User: The target is a peroxiredoxin from an unclassified Sulfurihydrogenibium.

Target sequence: MAKAIQNFELLNTEDKLVSLNDSLGQGKPIFIYIYPTDEKFKCNRSECPFKENLEKIQKEGVIVIGISQDTVEEHREFKHKYNINFELLSDPTLGTVKGLGAYEKVFVNGIEKEKVIRKGILVDDKGHIIKEWEPLKIEEETEDVIKVIRSLKSH

Starting nanobody, numbered sequentially like the target: QVQLVESGGGLVQAGGSLRLSCAASGYTFSINLMGWFRQAPGKEREGVAAMNNRNGGALYADSVKGRFTISRDKGKNTVYLQMDSLKPEDTATYYCAADDIRLDSDEFDHWGQGTQVTVSS

In silico complex, binder last:
């Protein structure tokens, strides 16, 4: 029985509210990548593994959505600086990140802290989860995602 | 790199008050949680209080609830620990610590050098 992903609504780099439901029904799967912050990746003027690897996935015919706790302005600067051509959605309260299961609570000497888990979720165009990767280090681990996407096209 | 510097420790009589400060400098944009830990000689380090930098929520150890208050300045670069009704058992080295979401570890990622609080009976 296929599990439906929970909808979310978050601001993109243009201060426009974007929902998962707005991306459904377009005949393409959706790949959602959840990560702590844009600064996690070692991007520079010559290369940006985050951009390069997510664009490889996008070129397989899926809609790519990135979600992190960065503000809209932080995402806008990052997207502009590295010419990123997929959506980056801002979740500064971690509400959507937590709702998608991309976090865990840890205790340090009795103090609770939160840890964002880097997670990939592939969803069909009706909102059913095809596969989840947890953790997913996108800068190193794109081949299985691409293989799964390609297997959908074979059928 | 994030640096944390504590101040405000000292010697105080039981029942007295002290206010600790922790100044953060460097690349602080990714700090989600700042707080205070303490360790007395021969004892395990324990958490005292922490403040969420995104929503301002505070957490306290049961042993200090009602006596200690954590707060921060508007710039979020400095956190304070107001310690009232101090007891000899509060005697410890107090450390400021920060959780850096970029590092996604099971620990607090940045620590100060510590400041001594001594409560005499």
């Amino acid at each position: 029985m296929a599990k439906a992903i929970q909808n979310f609504e978050l601001l993109n780099t243009e201060d426009k509210l974007v929902s998962l439901n707005d991306s459904l029904g377009q005949g393409k799967p959706i790949f959602i990548y959840i990560y702590p912050t844009d600064e996690k990746f070692k991007c520079n003027r010559s290369e940006c593994p985050f951009k390069e690897n997510l664009e490889k996935i996008q070129k397989e015919g899926v809609i790519v959505i990135g979600i992190s706790q960065d503000t809209v302005e932080e995402h806008r600067e990052f997207k502009h600086k590295y010419n990123i051509n997929f959506e980056l959605l801002s979740d500064p309260t971690l509400g959507t990140v937590k709702g998608l299961g991309a976090y865990e609570k840890v205790f340090v000497n009795g103090i609770e802290k939160e840890k964002v888990i880097r997670k990939g979720i592939l969803v069909d165009d009706k909102g059913h989860i095809i596969k989840e990767w947890e953790p997913l280090k996108i800068e190193e681990e794109t081949e299985d995602v691409i293989k799964v996407i390609r297997s959908l096209k074979s059928h | 790199q994030v640096q944390l510097v504590e101040s405000g420790g000292g010697l105080v009589q039981a029942g007295g008050s002290l206010r600790l400060s922790c100044a953060a400098s460097g690349y602080t944009f990714s700090i989600n949680l700042m707080g205070w830990f303490r360790q007395a000689p021969g004892k395990e380090r324990e958490g005292v209080a922490a403040m969420n930098n995104r929503n301002g929520g505070a957490l306290y150890a049961d042993s200090v609830k009602g006596r200690f208050t954590i707060s921060r300045d508007k710039g979020k670069n400095t956190v304070y620990l107001q310690m009232d009704s101090l007891k000899p058992e509060d005697t410890a080295t107090y450390y400021c610590a920060a959780d850096d979401i970029r590092l996604d570890s099971d620990e607090f990622d940045h620590w100060g050098q510590g400041t001594q609080v001594t409560v005499s009976s």

Reply: All structures and binding effects here are computed predictions, not measurements.

User: How should the binder mutant N32E/D106S/E107G rank against the starting design?

Reply: In CDR1, N32 grazes target Q69. In CDR3, D106 forms a salt bridge with target K115 but sits near the like-charged target E104, and the E107 backbone hydrogen-bonds to target K113. The mutant is predicted to rank below the start, which remains the running best. It has no reliable pose, so contacts cannot explain why.

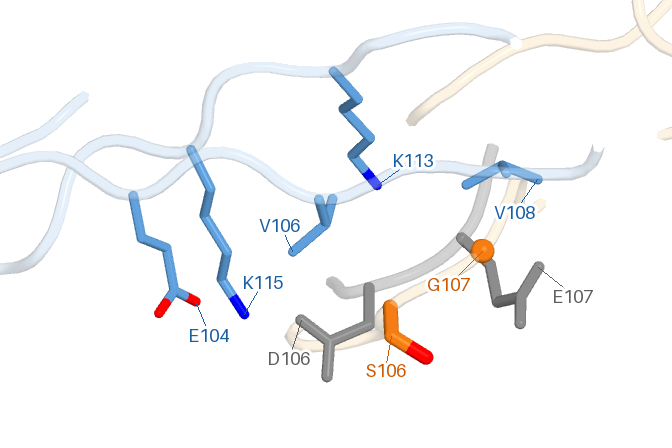
D106S/E107G near target E104, K113 and K115, with old side chains gray, new ones orange and target residues blue. In every panel, a dashed line is a polar contact in that particular model; some don't hold up in repeat predictions, and the text doesn't count them.

User: Would S105L bind better or worse than the running best?

Reply: S105, in CDR3, hydrogen-bonds to target K113 through its backbone. Predicted binding is worse, so serine stays. The mutant cannot be placed with confidence, but a bulky leucine might disturb the loop shape behind that bond.

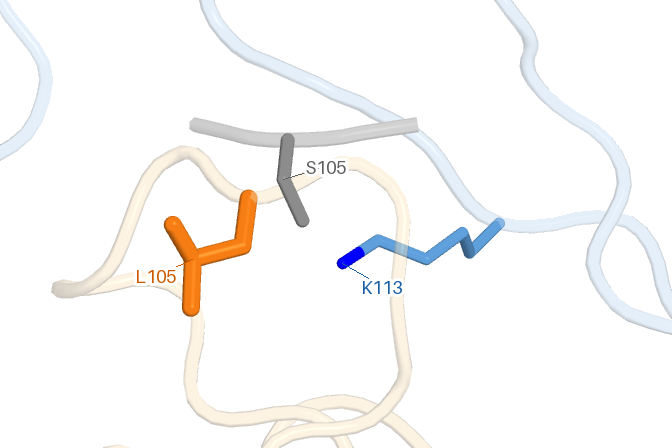
S105L beside target K113.

User: Tell me what Y27D/N32R/D99K does to affinity.

Reply: In CDR1, Y27 rests against target E39 and N32 brushes target Q69. In CDR3, D99 lies against target K113 in a salt bridge. Predicted affinity falls sharply, and the mutant is dropped. No dependable pose emerges. D27 and K99 could each face a like charge, though neither is tested alone.

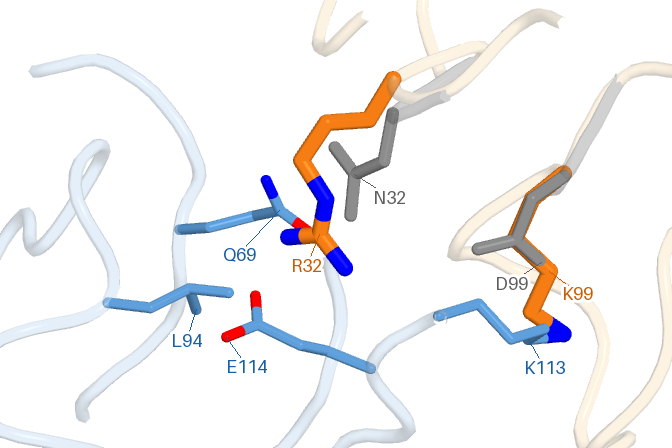
N32R/D99K laid onto the earlier design's pose, near target Q69 and K113.

User: Should L103A/D106G/D109N be avoided?

Reply: All three lie in CDR3: L103 skims target K40, D106 pairs with target K115, and D109 just reaches target K113. Yes, predicted binding drops steeply, so the start stands. The new pose is uncertain. Glycine may loosen the loop, but the blame cannot be assigned to one substitution.

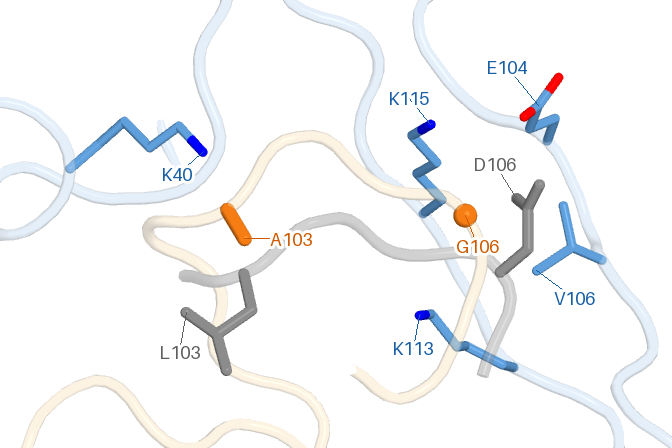
L103A/D106G near target K40, E104 and K115.

User: How does R54D change affinity?

Reply: R54, in CDR2, lightly touches target Q69 and P92. The substitution is expected to lower affinity and is not kept. There is no trustworthy pose, though an acid may be unwelcome near target D70 and E74.

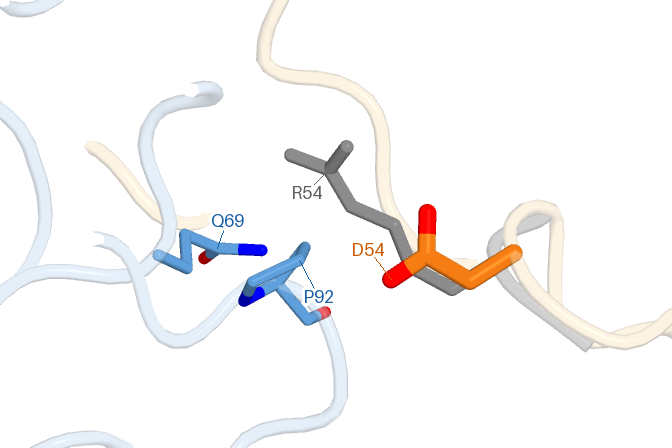
R54D overlaid on the earlier design's pose, beside target Q69 and P92.

User: Identify the impact of I101L/D106N/E107Q on binding strength.

Reply: In CDR3, I101 leans on target Q69, D106 sits by target E104 and K115, and the E107 backbone bonds to target K113. Predicted binding strength increases, making this the running best.

L101 touches target T37 as well as Q69. N106 nestles against target V106 and hydrogen-bonds to target K115, while Q107 keeps the backbone bond. Elsewhere, binder A50 meets target I111, and framework R45 loses a hydrogen bond to target N109. A neutral amide at binder position 106 plausibly removes repulsion from target E104 while still engaging the lysine, although the substitutions share the credit.

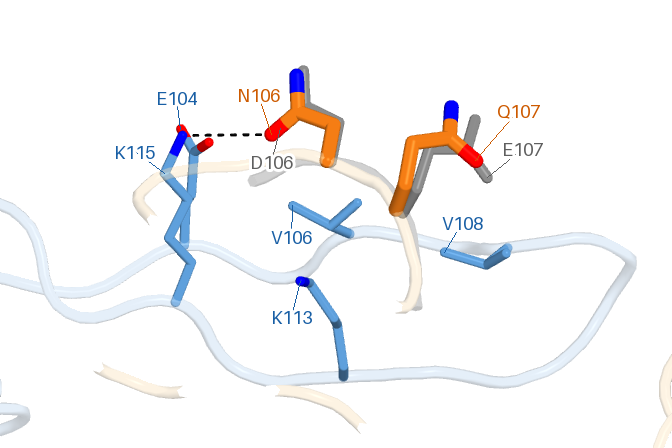
D106N/E107Q near target E104, V106, K113 and K115.

User: Where should N32R/R102H/F108L rank against the running best?

Reply: N32 grazes target Q69. In CDR3, R102 lies against target E39 and bonds through its backbone to target K40, while F108 covers target V108 and I111. The prediction puts the mutant below the running best, so it is set aside.

R32 still hardly reaches target Q69. H102 keeps the backbone bond but trades target E39 for K42, and L108 holds only target V108. Binder A50 loses target I111, R54 swaps target Q69 for a salt bridge with target E74, and binder R45 settles against target N109. Poorer coverage of the hydrophobic patch may outweigh the gains.

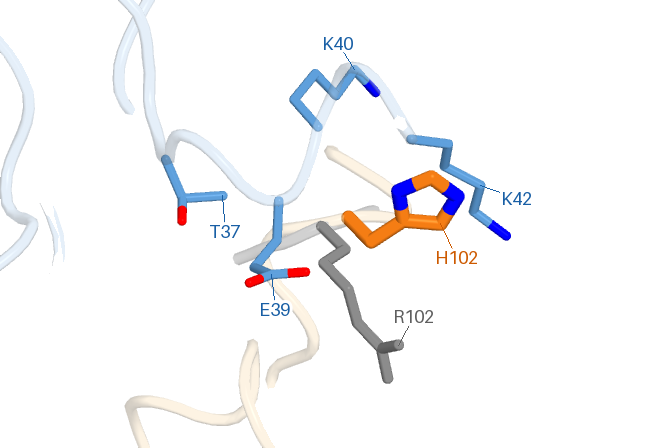
R102H near target E39, K40 and K42.

User: Would A50Y/R102G/D104S bind better or worse?

Reply: A50, in CDR2, touches target I111. In CDR3, R102 engages target E39 and K40, and D104 forms salt bridges with target K40 and R118. Modelled binding is far worse, and nothing carries forward. With no convincing pose, crowding by tyrosine, a floppier loop and lost charge pairing are only possibilities.

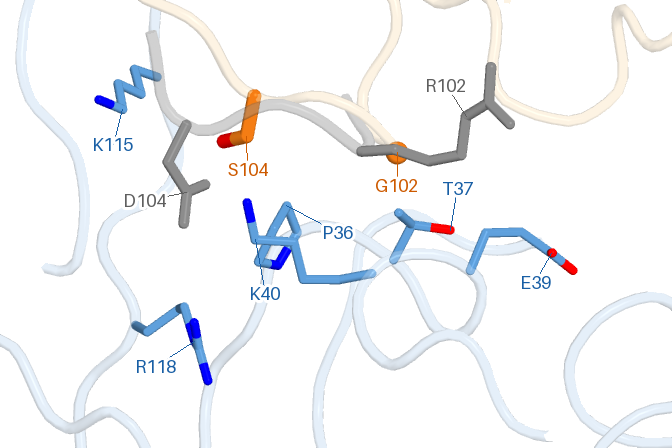
R102G/D104S near target E39, K40 and R118.

User: What does L103Y do to affinity?

Reply: L103, in CDR3, makes only glancing contact with target K40. The substitution raises predicted affinity and joins I101L/D106N/E107Q in the running best. Y103 touches that lysine just as lightly, so the contacts do not explain the gain.

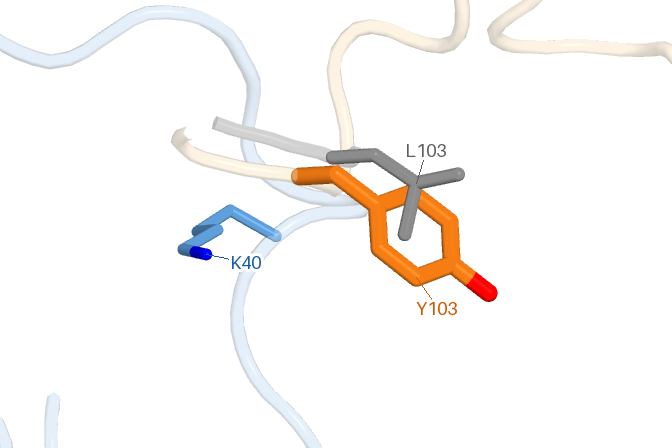
L103Y beside target K40.

User: Should N53S/R54S/Q107A be avoided?

Reply: In CDR2, N53 has no lasting target contact and R54 rests on target Q69. In CDR3, the Q107 backbone bonds to target K113. Yes, computed binding drops greatly, and the running best is unchanged. Neither serine makes a steady contact, while A107 retains the backbone bond. Losing arginine's reach may contribute, but the substitutions are not separated.

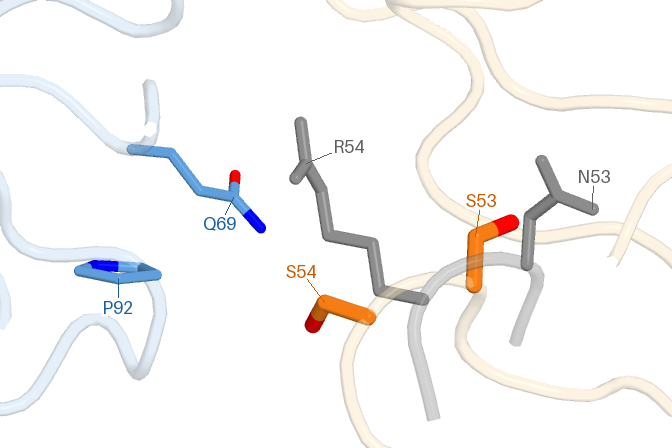
N53S/R54S near target Q69 and P92.

User: How does R102K change affinity?

Reply: R102 lies against target E39, with its backbone bonded to target K40. The substitution is predicted to lower affinity, so arginine stays. K102 still touches target E39 but loses the backbone bond. Positive charge alone seems insufficient, and arginine's broad, flat tip may help seat this stretch of CDR3.

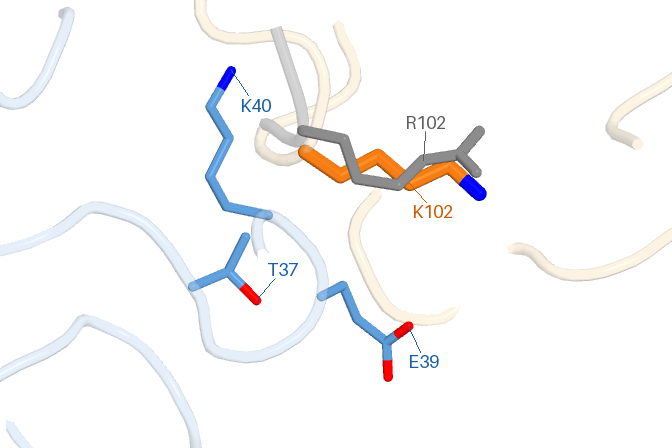
R102K near target T37, E39 and K40.

User: What is the impact of L33W/A50Y/D104Y on binding strength?

Reply: L33, in CDR1, presses on target K113, A50 now only skims target I111, and D104 pairs with target K40 and R118. Predicted binding strength decreases sharply, and the mutant is discarded. Its placement is unresolved. The large rings may not fit, and tyrosine cannot replace aspartate's salt bridges.

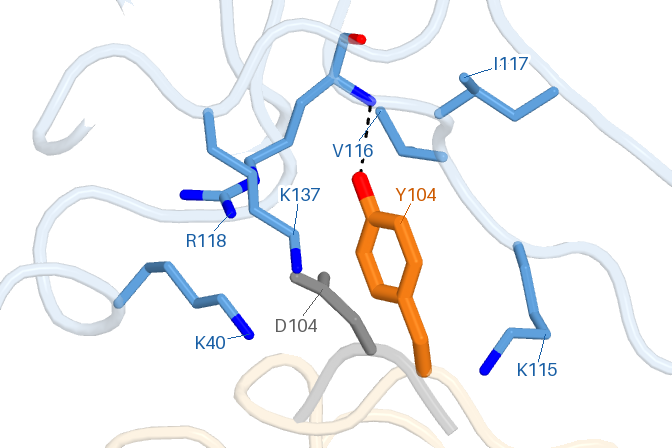
D104Y near target K40, K115 and R118.

User: How should R54S/N106S/F108Y be ranked?

Reply: R54 rests on target Q69, N106 engages target V106 and K115, and F108 covers target V108 and I111. The mutant is predicted to rank far below the running best and is not adopted.

S54 hydrogen-bonds to target Q69, but S106 only brushes its neighbours. Y108 keeps target V108 and exchanges target I111 for K113, while framework F37 also loses target I111. Serine may be too short at binder position 106, and tyrosine's hydroxyl may suit the hydrophobic patch poorly, though neither effect is isolated.

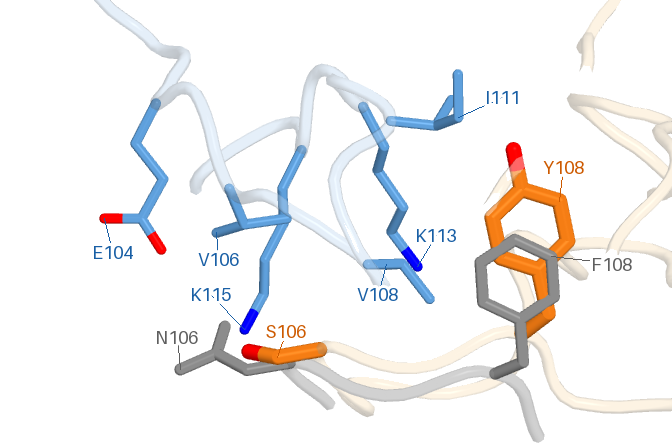
N106S/F108Y near target V106, V108, I111, K113 and K115.

User: Would D99E bind better or worse?

Reply: D99, in CDR3, lies against target K113 and forms a salt bridge with it. Predicted binding is better, and D99E enters the running best. E99 keeps both interactions. Elsewhere, binder N32 gains a hydrogen bond to target Q69, and binder N55 bonds to the backbone of target P92 and touches target T93. The longer acid may preserve the charge pair while letting CDR1 and CDR2 settle closer.

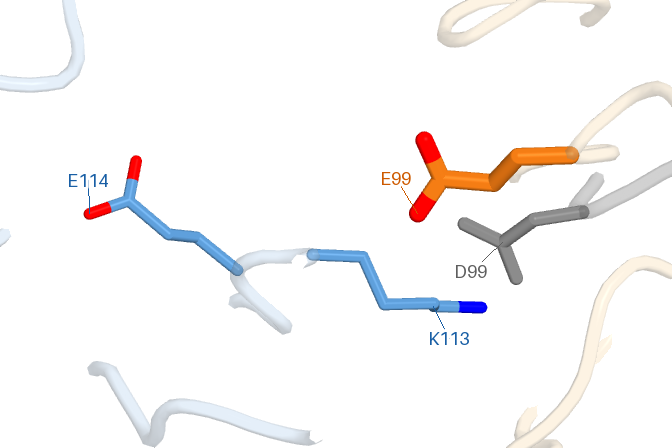
D99E beside target K113 and E114.

User: Tell me what R54T does to affinity.

Reply: R54 now both rests on target Q69 and forms a salt bridge with target E74. The substitution lowers computed affinity, so arginine is retained. T54 touches target P92 instead, and binder N55 loses target T93. Threonine probably lacks the length and charge this site favors, consistent with the earlier aspartate and serine mutants.

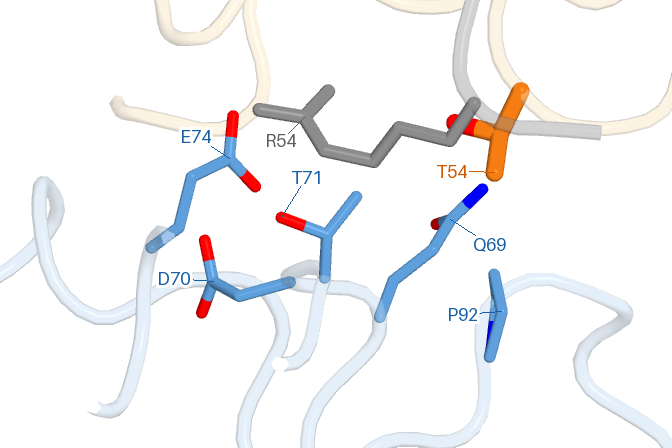
R54T near target Q69, E74 and P92.

User: Which design is best overall?

Reply: The nanobody carrying D99E/I101L/L103Y/D106N/E107Q is predicted to bind far better than the start, with a confidently modelled interface.

Final sequence: QVQLVESGGGLVQAGGSLRLSCAASGYTFSINLMGWFRQAPGKEREGVAAMNNRNGGALYADSVKGRFTISRDKGKNTVYLQMDSLKPEDTATYYCAAEDLRYDSNQFDHWGQGTQVTVSS

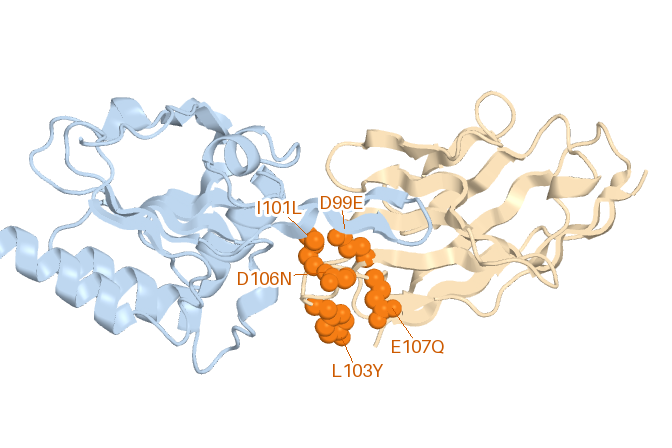
The final complex, with the target pale blue, the binder pale orange and side chains that differ from the start as orange spheres.

User: What does this target want from a binder?

Reply: The predictions favor a close fit along the target strands running from E104 to K115. Target K113 is held by binder L33, the backbones of S105 and Q107, and an acid at position 99, preferably glutamate. Binder F37 and F108 cover the hydrophobic target V108 and I111, while the framework backbone at R45 and G47 bonds to target N109. A neutral amide appears to suit binder position 106, although it arrives together with L101 and Q107.

Beyond those strands, the predictions favor arginine at binder position 102, against target E39, and at 54, reaching target Q69 and E74. They also prefer tyrosine to leucine at binder position 103, for no evident reason.

They disfavor short side chains at binder position 54, lysine at 102 and leucine at 105. Less certainly, because the evidence comes from combined substitutions, they argue against glycines in CDR3, large rings at binder positions 33 and 50, reversing the charge at 99, and replacing binder D104 or F108.